# Shaping a minibinder against a Legionella DUF892 family protein

A phenylalanine juts from a helix in the middle of this site, flanked by leucines and a second aromatic ring. The target is a DUF892 family protein from Legionella, and the binder is a 71-residue miniprotein. All structures and outcomes here come from computational prediction and scoring of the interface, not from measurement.

Target sequence: MILNDDYFSKLSELYTLEVTVIEVLFIALRHIESDTLRSSIADMRAKHLGLRDEIAAFLTARDLPRMEPAELSLLLIHSEVIFASLFDAPLIFSIIADHEARLHTAYDHLKNCRKSSSFIRKIIIDGWINTRENREYIEAFLPKKIAGYS

Starting binder: FIKFPIPSNATLSELKKFYRMGKKLYKKQAKYAKRQIKKGKLSKKQIKEAKKFLKILADAIKEAKKAMKKA

Computed backbone of the complex, before any changes:
């Protein structure tokens, strides 16, 4: 059976989205005052770094390309977080939650793909759990009425 | 403060994406800033900084469109 380019395209997208969340968390750490929250967010970033590296290693081992976010795309990501920092922490958390949710959806699509190998499947499940838990943690700090930014 | 340097080596595809996503982001941020100003919960400094940020983003979007014409 010829491997589906759609599966590998989704893996490349997953890599791009992990890099994106890592950057969001990096910038957000500079604007969060609570030492406890900063420690939690740093742990989240460290876990995303590990998942990114595992995905990269899988792609490299199969001679498959990975797509770094374009420099212009990173500027928009930085803009999103820096704008939020002009207001208050709930907006920053909303941005983090949105990015974790997007990444969770990408993991969920791959988790349901019948073509995943047992090794990459473990990475996909770990990422699926991580993004779900991160989103749930961050959403605990959101007031219910912050939807206006979305 | 944030700056949006458009790289000279940006591809047309990258510029188109930045333009599209930048306009979407600008609309969202402008709407949010307008609502926060209306609520009266922002200091004069916060209002000034938000407006300055939005202008910088708008200018970068214009520069990206200009760069698309050259590509």
């Amino acid at each position: 059976m010829i491997l589906n380019d759609d599966y590998f395209s989704k893996l490349s997208e997953l890599y791009t989205l992990e890099v994106t969340v890592i950057e969001v968390l990096f910038i957000a750490l500079r604007h969060i005052e609570s030492d406890t929250l900063r420690s939690s967010i740093a742990d989240m970033r460290a876990k995303h770094l590990g998942l990114r590296d595992e995905i990269a290693a899988f792609l490299t081992a199969r001679d498959l390309p990975r797509m770094e976010p374009a420099e212009l795309s990173l500027l928009l990501i930085h803009s999103e977080v820096i704008f939020a920092s002009l207001f208050d922490a709930p907006l920053i958390f909303s941005i983090i939650a949105d990015h974790e949710a997007r990444l969770h959806t990408a993991y969920d699509h791959l988790k349901n793909c019948r073509k995943s190998s047992s090794f990459i499947r473990k990475i996909i499940i770990d990422g699926w759990i991580n993004t779900r838990e991160n989103r749930e943690y961050i959403e605990a700090f959101l007031p219910k009425k912050i939807a206006g930014y979305s | 403060f944030i700056k949006f340097p458009i790289p000279s080596n940006a591809t047309l595809s990258e510029l188109k994406k930045f333009y599209r996503m930048g306009k979407k982001l600008y609309k969202k941020q402008a709407k949010y800033a307008k609502r926060q100003i209306k609520k009266g919960k922002l200091s004069k400094k916060q209002i000034k900084e938000a407006k300055k940020f939005l202008k910088i983003l708008a200018d970068a979007i214009k520069e990206a469109k200009k760069a698309m014409k050259k590509a």

That central residue is the target's Phe83. The site runs along a helical stretch from Glu71 to Leu86, continues through Phe87 to Leu91, and takes in the tail from Ile146 to Ser150. The binder meets it with two helices and adjoining loops. Below, residues numbered 70 or higher belong to the target, and lower numbers to the binder. Each variant is built on, and compared with, the best design so far.

## Gln29Met

What does methionine do for glutamine in the first helix? Predicted affinity is about the same. Both side chains lie against the target's Phe83, and methionine also reaches Glu80. Elsewhere, Lys28 gains a salt bridge to Glu80 while Phe53 loses Leu86. Glutamine stays.

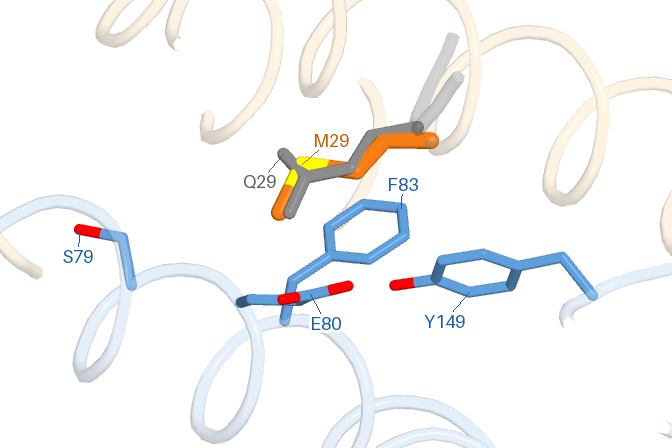
Gln29Met near Glu80 and Phe83, with the old side chain gray, the new one orange and target residues blue. Only one of the repeated predictions is pictured each time, with dashes for its possible hydrogen bonds; a bond that most other predictions lack is treated as absent in the text.

## Ile2Leu and Phe4Tyr

How do these conservative substitutions in the N-terminal loop fare? The score is essentially level. Leucine takes over isoleucine's contact with Ile82. Tyrosine keeps the ring against Leu75 and Ser79 and adds a hydrogen bond to the serine, perhaps too exposed to matter. Neither is kept.

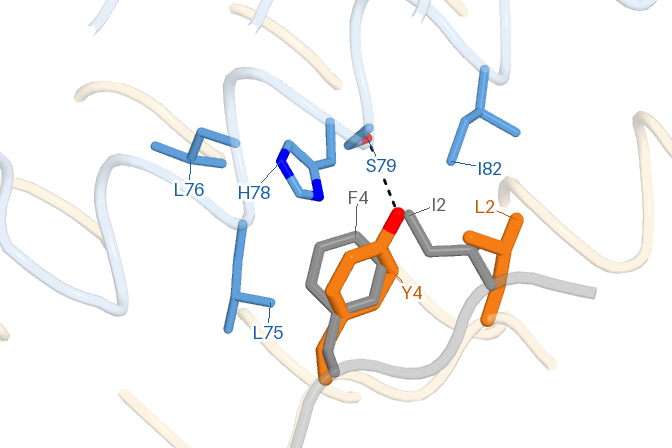
Ile2Leu and Phe4Tyr beside target Leu75, Ser79 and Ile82.

## Arg35Leu and Gln36Tyr

What follows from changing these first-helix neighbors? The modelled interface deteriorates. Tyr36 retains glutamine's contact with Phe87 and hydrogen-bonds to Asp88, but Leu35 gives up arginine's faint touch on the tail. Tyr32 also loses Phe87, and Phe53 loses Leu86. Those losses may outweigh the new bond, and the pair is dropped.

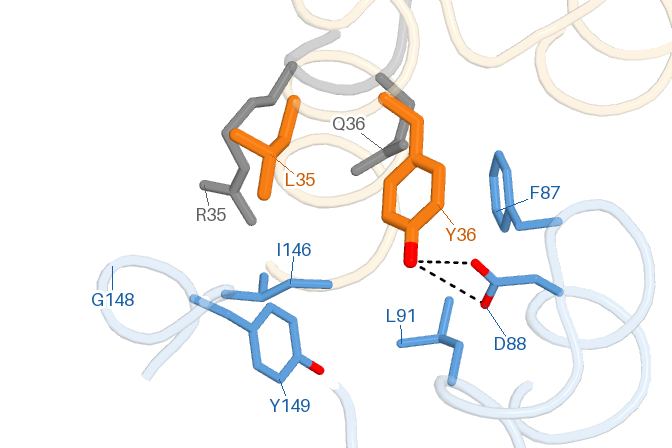
Arg35Leu and Gln36Tyr near target Phe87, Asp88, Gly148 and Tyr149.

## Ser8Glu

Does a negative charge in the N-terminal loop matter? The calculation is indifferent. Neither serine nor glutamate stays in touch with the target, which probably explains why. Serine remains.

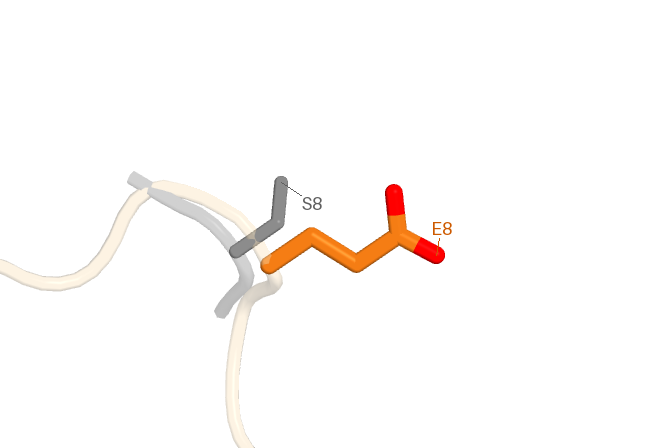
Ser8Glu, with no target residue near enough to draw.

## Leu15Glu and Leu42Arg

How does the binder take charges in its first helix and connecting loop? Predicted affinity is lower. Position 15 only grazes Leu72 either way. Arg42 still lies against Phe87, adding a hydrogen bond to its backbone and a salt bridge to Asp88, while Phe53 loses Leu86. Removing two leucines may cost more nonpolar packing than these bonds repay, so both stay.

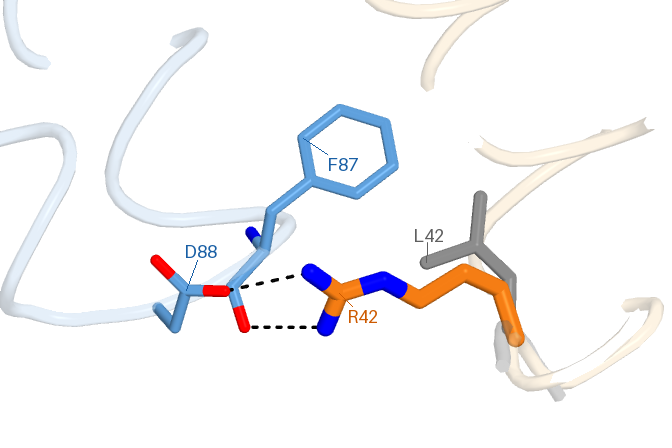
Leu42Arg beside target Phe87 and Asp88.

## Tyr32Trp

What about a larger ring in the first helix? It is disfavored by the calculation. Tryptophan keeps tyrosine's partners, Phe83, Phe87, Leu91 and Tyr149, and adds Ile146. However, Gln36 loses Phe87 and Phe53 loses Leu86, suggesting that the bulk unsettles neighboring contacts. Tyrosine is retained.

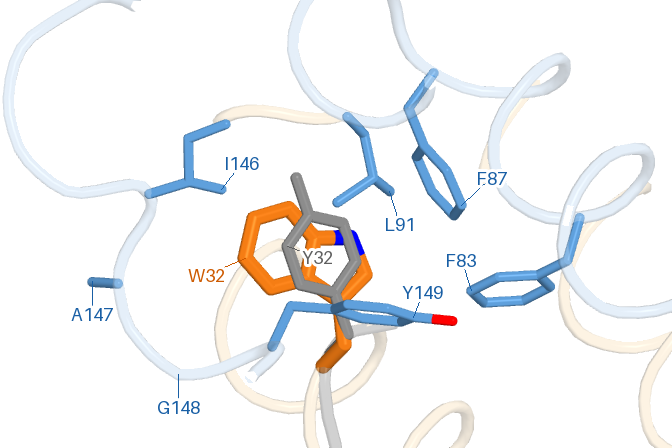
Tyr32Trp among target Phe83, Phe87, Leu91, Ile146 and Tyr149.

## Gly22Val and Glu49Leu

What comes of adding a hydrophobic side chain to each helix? The variant is far inferior by the score. Val22 and Leu49 turn marginal contacts into packing on Leu76 and Leu86, respectively. Yet Phe53 loses both Ile82 and Leu86, and Glu14 loses Ala70. The added bulk may displace existing packing, though neither substitution can be blamed alone. Both are discarded.

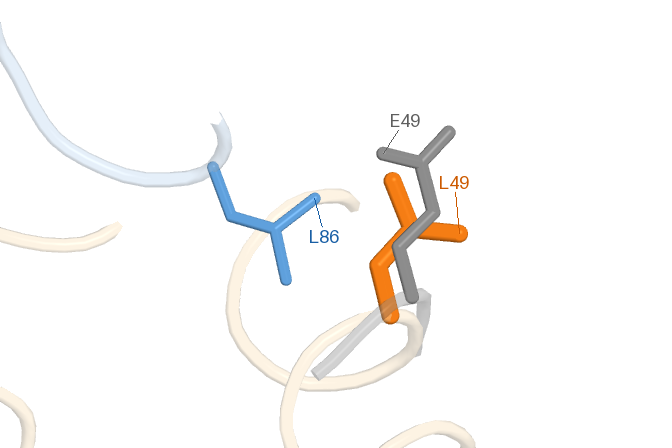
Glu49Leu next to target Leu86.

## Phe18Leu and Lys28Asn

How do two smaller side chains in the first helix perform? Predicted affinity is much lower, and the binder can no longer be placed reliably. Phe18 had covered Leu72 and Leu76, while Lys28 had reached Tyr149 and Ser150. Shortening both plausibly loosens opposite ends of the interface. The originals remain.

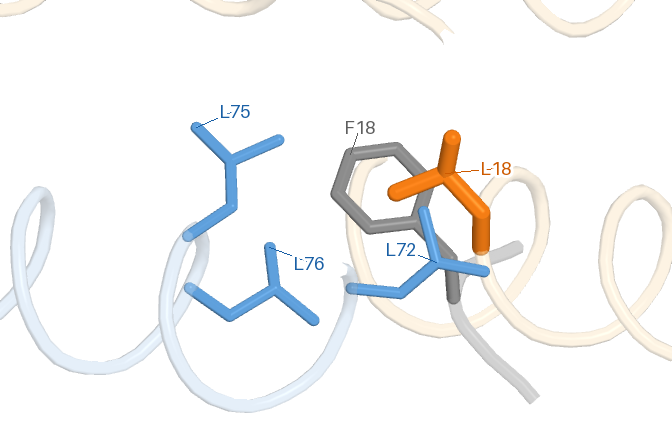
Phe18Leu with target Leu72, Leu75 and Leu76.

## Ala50Val

What does a branched side chain do in the second helix? The modelled interface improves. Alanine only brushes Leu86 and Phe87, whereas valine rests against both, apparently filling a small hydrophobic gap. Gln29 also gains a hydrogen bond to the Ser79 backbone, although Leu54 loses Phe83. Val50 joins the best design so far.

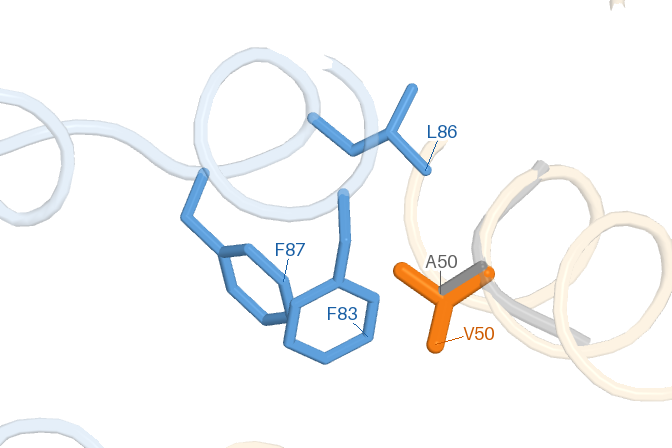
Ala50Val beside target Phe83, Leu86 and Phe87.

## Ala33Trp

And tryptophan for an alanine in the first helix? It is expected to hurt badly, and no dependable pose emerges. Alanine sits just within reach of Phe83 and Phe87, probably leaving too little room for a double ring. Ala33 stays.

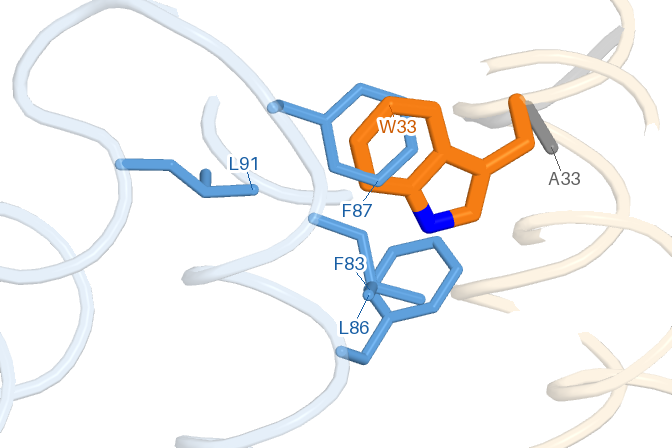
Ala33Trp laid onto the earlier design's pose, near target Phe83 and Phe87.

## Tyr32Met

How does a flexible chain compare with the ring at position 32? The modelled interface deteriorates sharply. Methionine holds Phe83 and Tyr149 but lets go of Phe87 and Leu91. A broad ring seems necessary to span this pocket between helix and tail, and tyrosine remains.

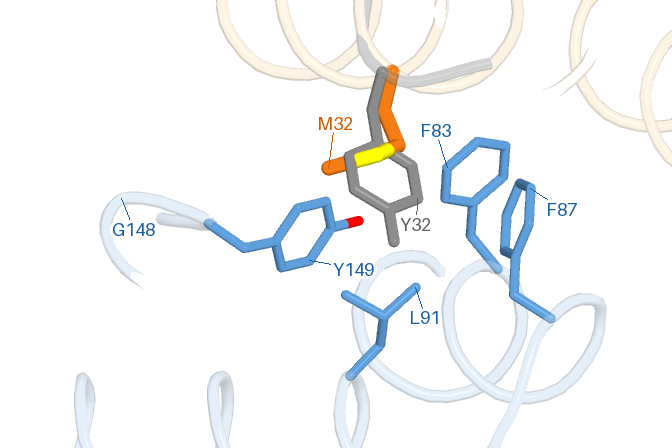
Tyr32Met among target Phe83, Phe87, Leu91 and Tyr149.

## Phe4Gln and Gly22Val

What happens with a polar loop residue and valine in the first helix? The pair is inferior by the score. Gln4 abandons phenylalanine's contacts with Leu75 and Ser79. Val22 again presses on Leu76, which glycine only skims, while Glu14 loses Ala70 and Leu25 loses Glu80. Either substitution could be responsible, and neither is kept.

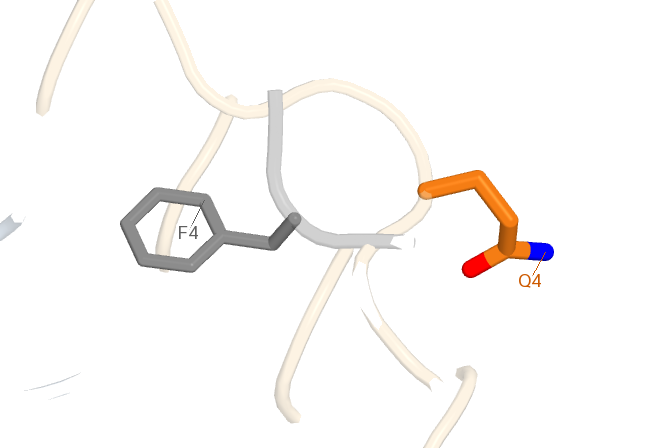
Phe4Gln, with the old binder laid onto the new pose and no target residue close enough to draw.

## Arg35Tyr and Ala60Ile

How do tyrosine in the first helix and isoleucine in the second fare? Predicted affinity is higher. Where arginine only skirts the tail, Tyr35 lies against Ala147 and Gly148, whose small size may suit a flat ring. Ile60 just reaches Leu75, whereas alanine had no lasting contact. Phe18 gains Leu75 as the N-terminal loop loses contacts. Both substitutions carry forward and share the credit.

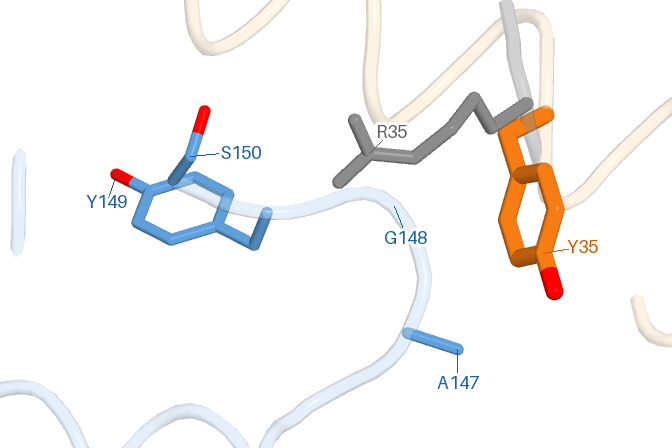
Arg35Tyr along target Ala147, Gly148, Tyr149 and Ser150.

## Phe4Tyr

What does this loop substitution do alone in the updated binder? The modelled interface is about as good as before. Phe4 has no persistent partner in the best design so far, and tyrosine restores contact with Leu75 without evident benefit. Phenylalanine stays.

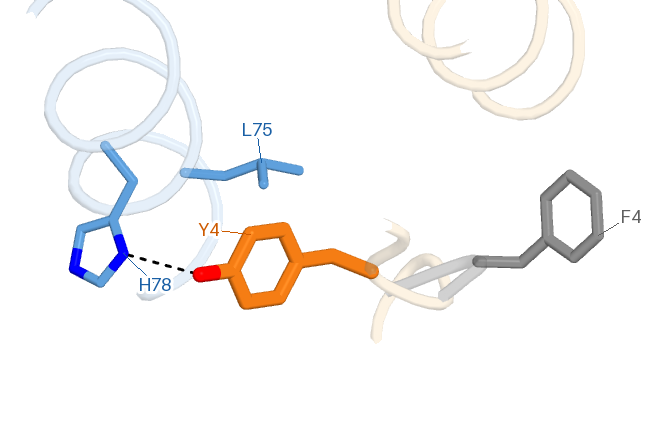
Phe4Tyr near target Leu75 and His78, with the old binder laid onto the new pose.

## Gln29Asn and Tyr32Phe

What is the effect of trimming these two first-helix residues? It is expected to hurt. Asn29 keeps Phe83 and adds a hydrogen bond to Tyr149, while Phe32 retains all of tyrosine's partners. The contacts do not explain the decline. Both substitutions are set aside.

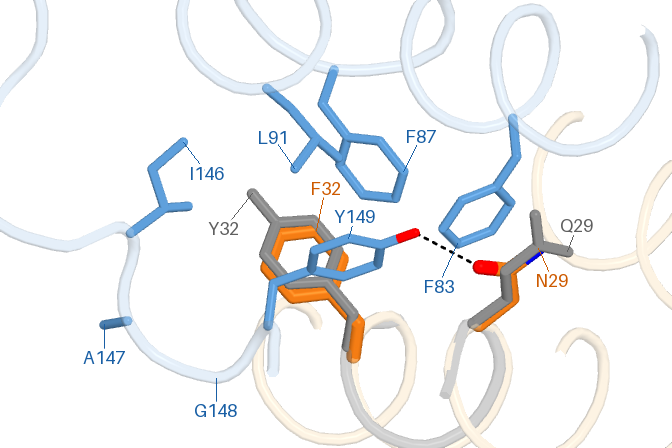
Gln29Asn and Tyr32Phe near target Phe83, Phe87, Leu91 and Tyr149.

## Gln29Met and Leu57Phe

How does methionine at 29 fare alongside a ring in the second helix? The pair is favored by the calculation. Met29 lies against Phe83, as glutamine does. Phe57 packs against Leu76 and Ser79, where leucine only grazes the serine, and Leu25 also gains Leu76. Since Gln29Met alone was neutral earlier, the ring is the likelier contributor, though it is never tested separately. Both are kept.

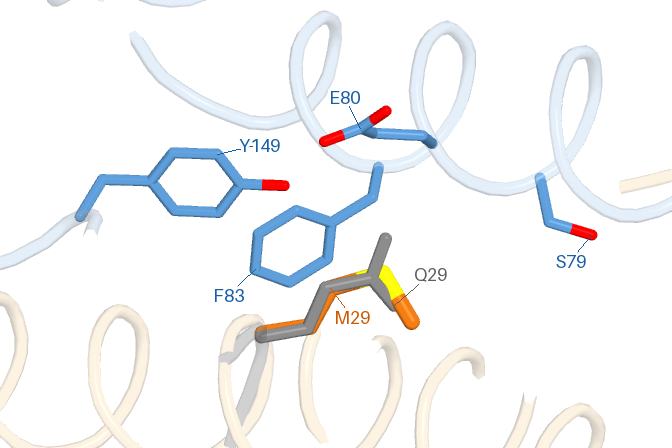
Gln29Met near target Ser79, Glu80, Phe83 and Tyr149.

## What the target wants

The best design overall carries Gln29Met, Arg35Tyr, Ala50Val, Leu57Phe and Ala60Ile. It is far superior to the start by the score, with a confidently predicted interface.

Final binder: FIKFPIPSNATLSELKKFYRMGKKLYKKMAKYAKYQIKKGKLSKKQIKEVKKFLKIFADIIKEAKKAMKKA

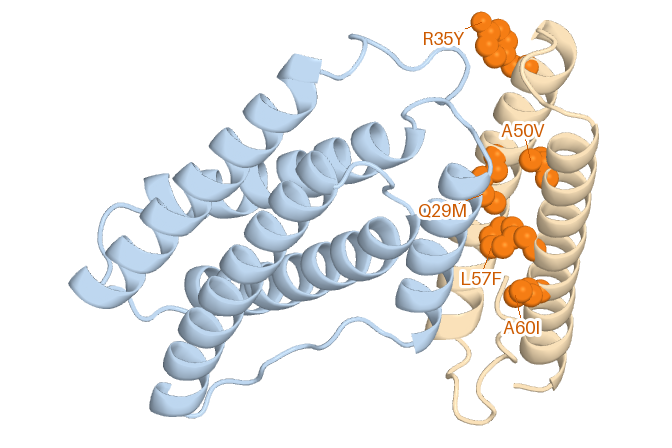
The final complex, with the target pale blue, the binder pale orange and side chains that differ from the start as orange spheres.

The predictions favor well-fitted hydrophobic coverage. At its center, the binder's Tyr32 spans the target's Phe83, Phe87, Leu91 and tail, and it outperforms both tryptophan and methionine. Met29, Phe53 and Leu54 complete the packing around Phe83. A modest branched side chain at 50 suits Leu86 and Phe87, with Leu42 also covering Phe87 and Gln46 hydrogen-bonding to the Leu86 backbone.

Toward one end, the favored design sets aromatic rings at 18 and 57, along with Leu25, against the target's leucine patch. At the other, Tyr35 lies along Ala147 and Gly148, while the long Lys28 reaches Tyr149 and Ser150 and pairs with Glu80.

The calculations argue against tryptophan at 33 and against shortening 18 and 28 together, and both variants with valine at 22 fare worse. Variants that add polar bonds to Asp88 are also disfavored, while those tried at 2 and 8, or with tyrosine at 4, change little. Added bulk is predicted to pay where it fills a gap and leaves the central packing largely intact.